# Mutations in a nanobody directed at LicT

The binder, a nanobody, covers a largely helical surface of the Bacillota transcription antiterminator LicT, where aromatic and aliphatic side chains lie among charged ones. All structures and binding effects described here are computed, not measured.

Target sequence: MWEIKRFYREEFHVGLQALAFIQKETGVELDEDEAGFIALHLVNARVDKQQIDQTVVMTNIVQDILGIVKYHYGVVLDESSLNYTRFVTHLQYVAQRIINGELVESQDDFLYEHVKRKYNRAFKCMEKINHYLEAQHQVMLSRDECVYLTIHIFRVMERDTKEPDQF

Starting binder sequence: QVQLQESGGGLVQAGGSLRLSCAASGSIFGIEVYGWYRQAPGKEREFVAGIFEDGDTGYADSVKGRFTISRDNDTVYLQMNSLKPEDTAVYYCAAIDFDDPPGSPDYRYWGQGTQVTVSS

The predicted pose of the binder on its target:
Amino acid sequence: MWEIKRFYREEFHVGLQALAFIQKETGVELDEDEAGFIALHLVNARVDKQQIDQTVVMTNIVQDILGIVKYHYGVVLDESSLNYTRFVTHLQYVAQRIINGELVESQDDFLYEHVKRKYNRAFKCMEKINHYLEAQHQVMLSRDECVYLTIHIFRVMERDTKEPDQF
Amino acid sequence: QVQLQESGGGLVQAGGSLRLSCAASGSIFGIEVYGWYRQAPGKEREFVAGIFEDGDTGYADSVKGRFTISRDNDTVYLQMNSLKPEDTAVYYCAAIDFDDPPGSPDYRYWGQGTQVTVSS
């Protein structure tokens, strides 16, 4: 049994209808496997287009945030470091949540006030990012998200001890 | 997966003391903050005390000077002294892993809670 029949029943049904139309117009008998191929193409085109659109928006958000961090600190980020890779991965997750319109509820102000005091430079960078998101994407980070972003900005700017001496 | 199990709750007279414990197990290596929260009947859950990996602590104003949070490896404690009837609540342990983004299932872990009842 085709995976498409099980999980994409509407698209498979459209494939069956397309098959019936083709058989009527050409007089050629086609089987259920051809309907499956039609349904698979419909699924792939739909998923690919939607995923491409979201990927472009997410990439732009991530690049804009990385630009804000670079400008705030006045340095070039080490794109080969583990902290950079983890930061980008988490930025992609945050961007995806924003695109999907998912809300994150804040549990308390303790972490927010602690992080503001303890990681003040990274917190100021996070405030610039939050302003960017409000201005360009009409969203604001929750306090828990502000804490999360501040921590990850701080980590990427700690610089691993294995960085080569440069200047 | 992180699992948190609270213990040490119970009934105590006003002015008395209790010590709550929270045993953390599972993938705890990435936990950077442990906290105690409480929820009285009909009220929202509120922050009580928190402890960071580096030993920094914080307290709600209502418990400062009476409660002390501490940590010994995988166990977090809340020493509660000079208890008042308004401290009556279910006390929850929480753990936070900053490697997990907010809103994910693994962002903040909660225990099942332990009842603290302070009689007048």

Numbering runs sequentially along each chain, without an antibody scheme. Initially, binder Glu32 in CDR1 pairs with target Arg155, CDR2 lies against target Phe110, Leu111 and His114, and CDR3 reaches across target Tyr93, Tyr148 and His152. Each candidate is made from the running best, beginning with this sequence.

## Phe52Leu/Phe98Met/Tyr107Asn

The Phe52Leu/Phe98Met/Tyr107Asn variant is predicted to bind on par with the running best, which is retained. In CDR2, Leu52 keeps target Phe110 and His114 but loses Leu111. In CDR3, Met98 keeps target Ile151 and the backbone hydrogen bond to His152 but loses Val147, while Asn107 gives up Asp144. Binder Pro102 now reaches Asp144, perhaps compensating.

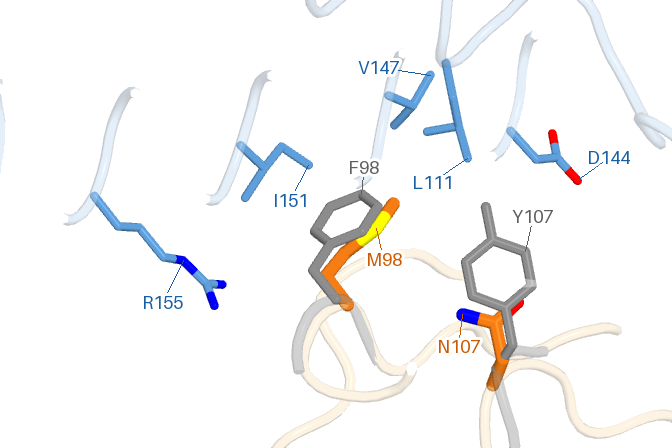
Phe98Met and Tyr107Asn near target Asp144, Val147 and Ile151, with old side chains gray, new ones orange and target residues blue. The close-ups each come from a single predicted structure, whose polar contacts are dashed; a bond that most other predictions lack is treated as absent in the text.

## Phe98Leu

With Phe98Leu, affinity for the target is expected to increase, and this candidate becomes the running best. Leucine preserves the backbone hydrogen bond to target His152 but gives up the ring's contacts with Val147 and Ile151. Binder Pro102 gains target Asp144, while binder Asp99 loses its salt bridge to Arg86. These contacts do not readily explain the gain.

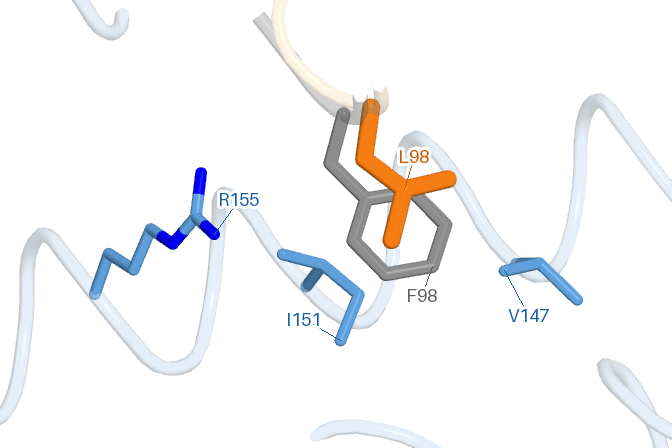
Phe98Leu near target Val147, Ile151 and Arg155.

## Pro101Val

In this binder, Pro101Val reduces predicted binding and is not kept. The CDR3 proline rests against target Tyr93 and Tyr148, whereas valine finds no stable partner. The binder repositions and loses the His152 hydrogen bond. Proline may both fit the aromatic rings and hold the loop in shape.

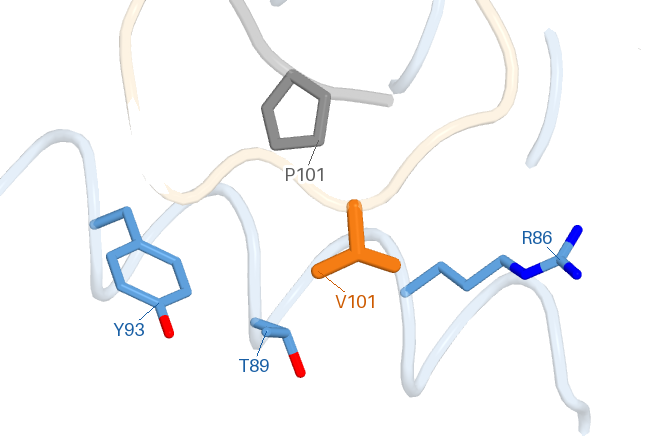
Pro101Val near target Arg86, Thr89 and Tyr93, with the old binder overlaid on the new pose.

## Pro101Ile

Predicted affinity after Pro101Ile stands below that of the running best. Isoleucine also loses both target tyrosines, and neighboring binder Pro102 leaves target Asp144 and Glu145. Hydrophobic bulk apparently cannot replace the proline ring.

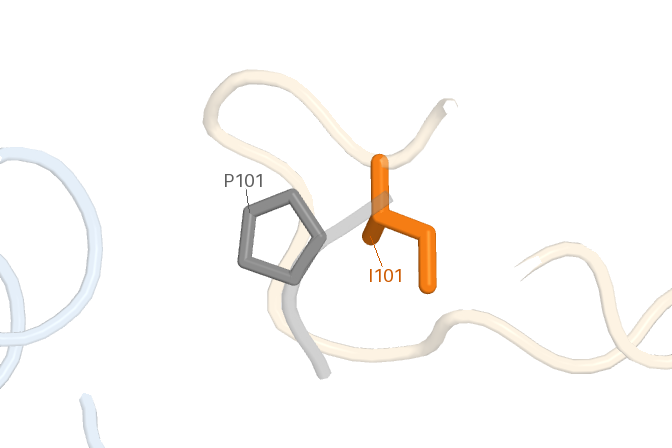
Pro101Ile, with the old binder overlaid on the new pose and no target residue close enough to draw.

## Glu32Asp/Pro101Gly/Tyr107Pro

The Glu32Asp/Pro101Gly/Tyr107Pro variant is predicted to bind more weakly than the running best. Asp32 maintains the salt bridge to target Arg155, but Gly101 loses the tyrosines, and Pro107 trades a hydrogen bond to Asp144 for contact with Tyr148. The binder moves, possibly because flexible glycine and rigid proline reshape CDR3.

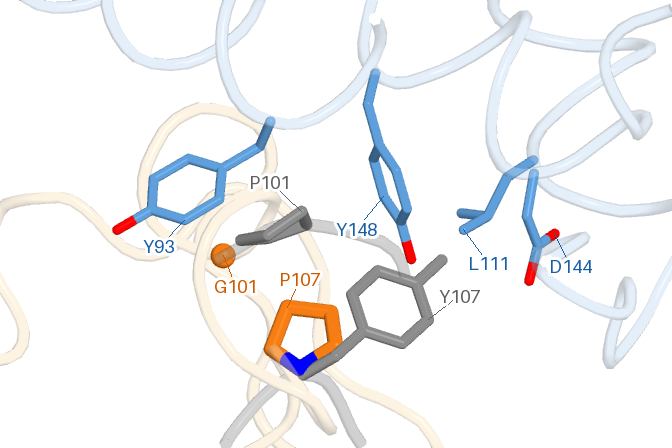
Tyr107Pro and Pro101Gly near target Tyr93, Leu111, Asp144 and Tyr148.

## Gly58Tyr/Pro102Ser/Tyr107Thr

With Gly58Tyr/Pro102Ser/Tyr107Thr, affinity is expected to stay about the same, so the running best is unchanged. In CDR2, Gly58 only grazes target Phe110; tyrosine lies against Phe110 and His114 and hydrogen-bonds to His114 and Arg117. As the binder resettles, Ser102 exchanges target Asp144, Glu145 and Tyr148 for Tyr93, and Thr107 loses Asp144. Gains in CDR2 may offset losses in CDR3.

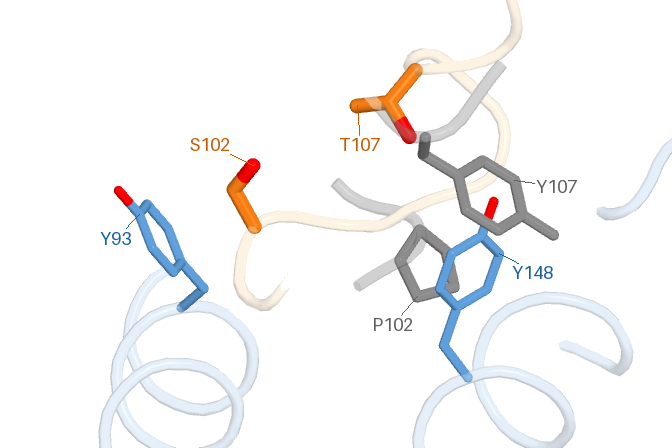
Pro102Ser and Tyr107Thr near target Tyr93 and Tyr148, with the old binder overlaid on the new pose.

## Gly50Lys/Gly58Ile/Pro101Trp

Gly50Lys/Gly58Ile/Pro101Trp sharply reduces predicted binding. Each new side chain finds target partners: Lys50 in CDR2 pairs with Asp108, Ile58 meets Phe110, and Trp101 keeps both tyrosines while adding Val94 and Glu145. However, the binder is displaced, with its Val33 leaving target Leu111 and its Phe52 leaving Phe110. The added bulk may disturb the overall fit.

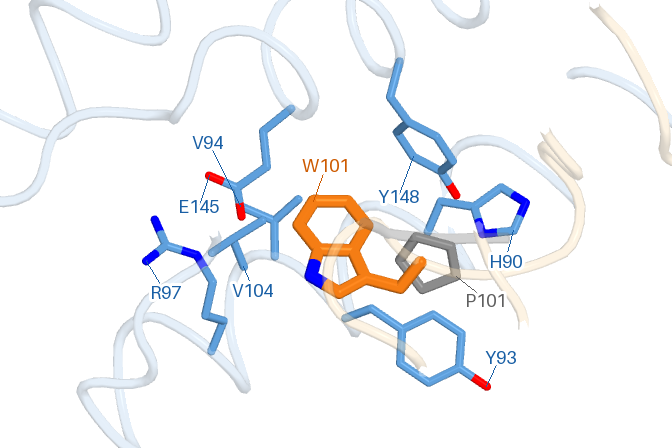
Pro101Trp among target His90, Tyr93, Val94, Arg97, Val104, Glu145 and Tyr148.

## Phe52Gly

Computed affinity after Phe52Gly falls below that of the running best. The phenyl ring covers target Phe110, Leu111 and His114, whereas glycine merely brushes Phe110. The binder reorients, its Glu32 switching from target Arg155 to Lys118 and its Asp54 losing Lys118. The ring seems to anchor CDR2.

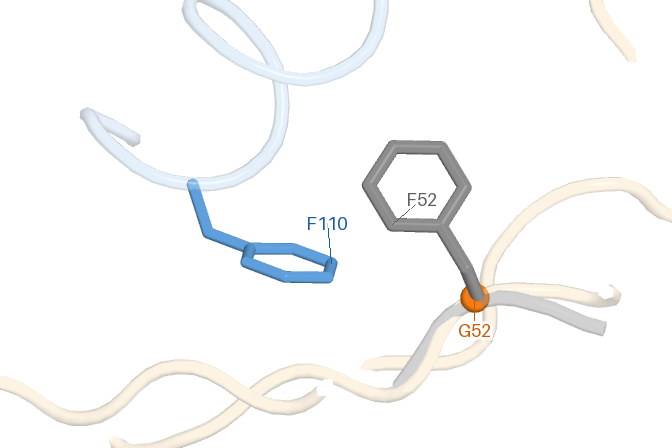
Phe52Gly beside target Phe110, with the old binder overlaid on the new pose.

## Pro101Ser/Pro102Ser/Tyr107Glu

The Pro101Ser/Pro102Ser/Tyr107Glu variant is predicted to show weaker binding than the running best. In an altered pose, Ser101 leaves the tyrosines for target Thr89 and His90, and Ser102 moves to Tyr93. Glu107 has no lasting contact and may be repelled by target Asp144, the tyrosine's former partner. Removing both prolines probably also loosens the loop.

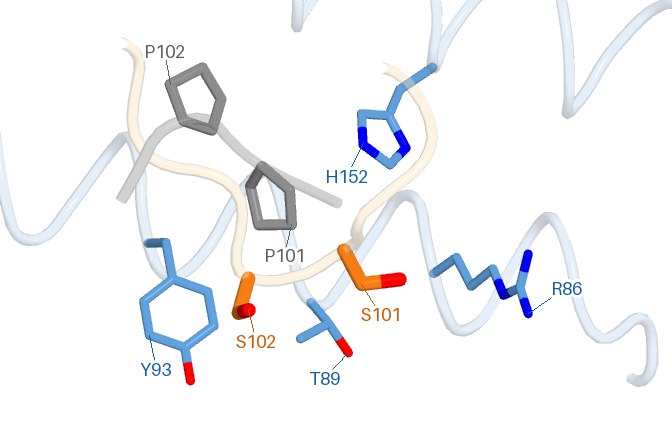
Pro101Ser and Pro102Ser near target Arg86, Thr89, Tyr93 and His152, with the old binder overlaid on the new pose.

## Ile28Thr/Gly58Tyr/Ile96Leu

With Ile28Thr/Gly58Tyr/Ile96Leu, affinity is expected to increase, and all three mutations join Leu98 in the running best. CDR1 position 28 makes no persistent contact before or after. Tyr58 covers target Phe110, Leu111 and His114, which glycine cannot do, and CDR3 position 96 moves from Leu111 to Tyr148. In the new pose, binder Phe52 leaves Phe110 and gains Val115 and Lys118. Broader aromatic coverage is a plausible cause, although no mutation is tested alone.

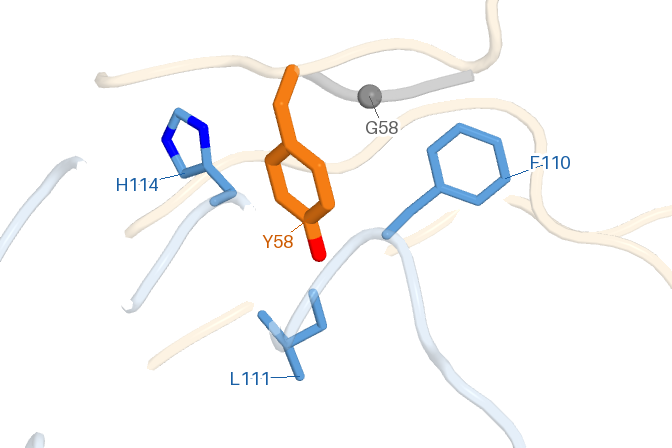
Gly58Tyr against target Phe110, Leu111 and His114.

## Leu98Val

In this binder, Leu98Val lowers predicted binding, so leucine stays. Leu98 now touches target Tyr148, Ile151 and His152. The shorter valine keeps the last two and the backbone hydrogen bond but misses Tyr148, to which binder Asp100 also loses its backbone hydrogen bond. Leucine's reach and shape appear to suit this site better.

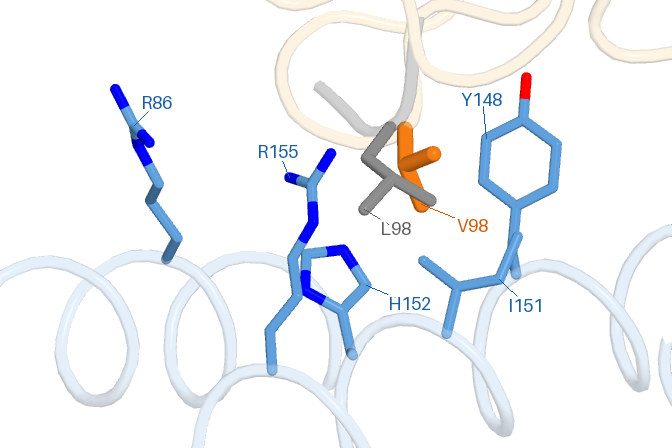
Leu98Val near target Arg86, Tyr148, Ile151, His152 and Arg155.

## Tyr58Val/Asp97His/Leu98Phe

Modelled affinity after Tyr58Val/Asp97His/Leu98Phe stands below that of the running best. Val58 retains only target His114, and CDR3 position 97 remains marginal to the interface. Phe98 trades contact with target Tyr148 and Ile151 for Arg155, while binder Pro101 and Pro102 lose Tyr93. The cost could arise in either loop.

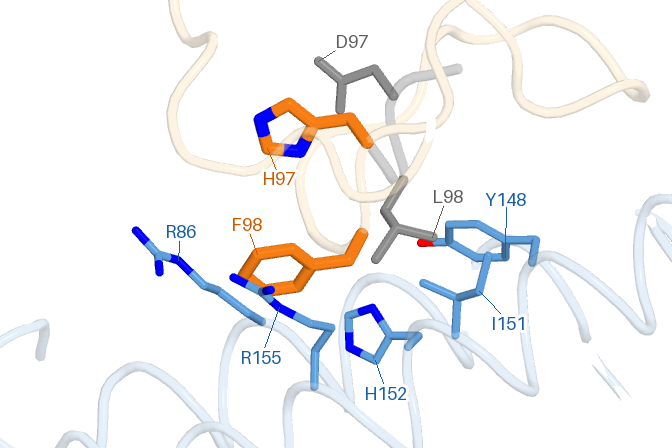
Leu98Phe and Asp97His near target Arg86, Tyr148, Ile151, His152 and Arg155.

## Phe52Val/Asp97Leu/Leu98Phe

The Phe52Val/Asp97Leu/Leu98Phe variant is predicted to bind far more weakly than the running best. Val52 keeps target His114 but loses Leu111, Val115 and Lys118, and Leu97 only skims Tyr148. Phe98 gains Arg155 but forfeits Tyr148 and the His152 hydrogen bond as the binder moves. Weakening both loops together may explain the size of the drop.

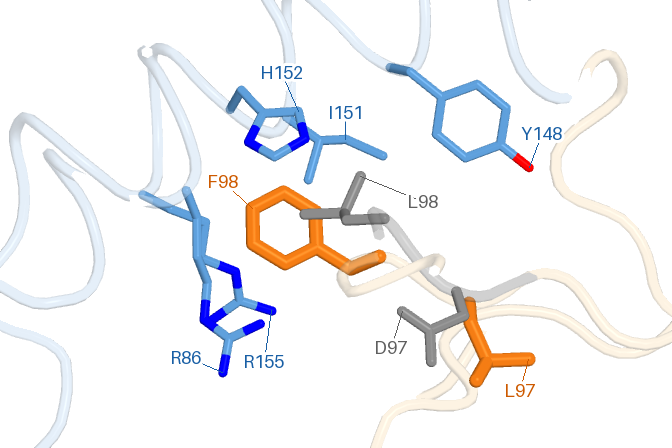
Leu98Phe and Asp97Leu near target Arg86, Tyr148, Ile151, His152 and Arg155.

## Leu96Asp/Leu98Met/Arg108Tyr

With Leu96Asp/Leu98Met/Arg108Tyr, affinity is expected to decrease steeply. Asp96 replaces nonpolar contact with target Tyr148 by a hydrogen bond, and Met98 loses His152. Binder Tyr108, in CDR3, hydrogen-bonds to target Asp108 but gives up arginine's salt bridge to Asp144, and the binder sits differently. Adding an acid while removing a base plausibly suits this acidic neighborhood poorly.

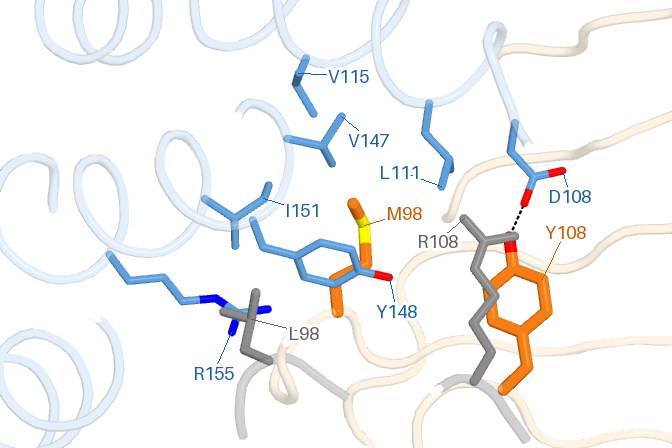
Leu98Met and Arg108Tyr near target Asp108, Leu111, Tyr148, Ile151 and Arg155.

## Glu32Lys/Tyr58Val/Pro101Val

Glu32Lys/Tyr58Val/Pro101Val reduces predicted binding. Lys32 replaces the salt bridge to target Arg155 with a positive charge close to Arg155 and Arg159. Val58 loses target Phe110 and Leu111, and Val101 loses His90 and Tyr148. Repulsion and thinner packing may both contribute.

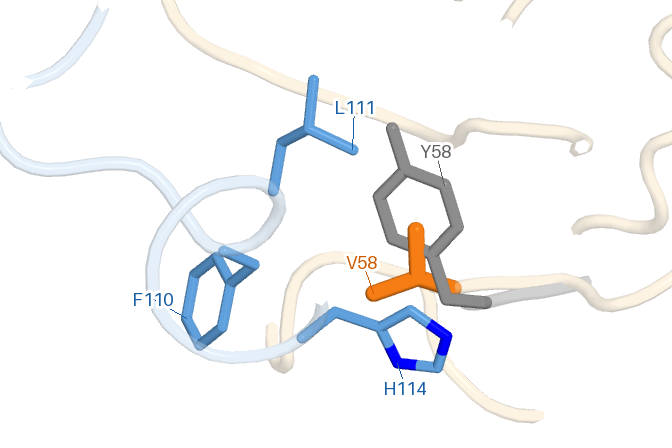
Tyr58Val near target Phe110, Leu111 and His114.

## Phe52Ala

Predicted affinity after Phe52Ala stands below that of the running best. The ring spans target Leu111, His114, Val115 and Lys118, whereas alanine scarcely reaches His114. The binder slips, and its Glu53 and Asp56 lose their salt bridges to target Arg155 and Lys118. As with glycine, a small residue seems unable to seat CDR2.

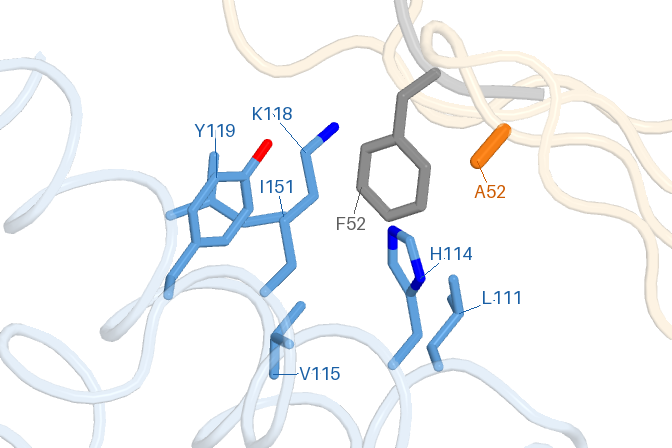
Phe52Ala near target Leu111, His114, Val115, Lys118, Tyr119 and Ile151.

## Overall best design

The best design carries Ile28Thr/Gly58Tyr/Ile96Leu/Phe98Leu. It is predicted to bind far better than the starting nanobody, through a confidently modelled interface.

Final binder sequence: QVQLQESGGGLVQAGGSLRLSCAASGSTFGIEVYGWYRQAPGKEREFVAGIFEDGDTYYADSVKGRFTISRDNDTVYLQMNSLKPEDTAVYYCAALDLDDPPGSPDYRYWGQGTQVTVSS

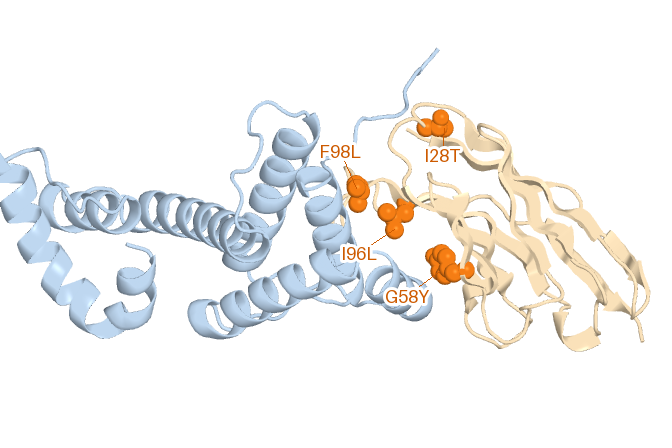
The final complex, with the target pale blue, the binder pale orange and side chains that differ from the start as orange spheres.

## What the target wants from a binder

The predictions favor large nonpolar side chains over target Phe110, Leu111, His114 and Val115, supplied by binder Phe52 and Tyr58. Around target Tyr93, Tyr148, Ile151 and His152, they favor leucine at binder position 98 and proline at 101, supported by Leu96 and Pro102. Single mutations back the choices at 52, 98 and 101; the evidence for the others comes from combinations.

Complementary charges complete the modelled interface. Binder Glu32 and Glu53 pair with target Arg155, binder Asp54 and Asp56 with Lys118, binder Asp99 with Arg86, and binder Arg108 with Asp144.

The predictions argue against small residues at binder position 52, valine or phenylalanine at 98, and replacing Pro101. More tentatively, they disfavor valine at 58, lysine at 32, acids at 96 or 107, and bulk added at several sites at once, whose new contacts can come at the expense of the overall fit.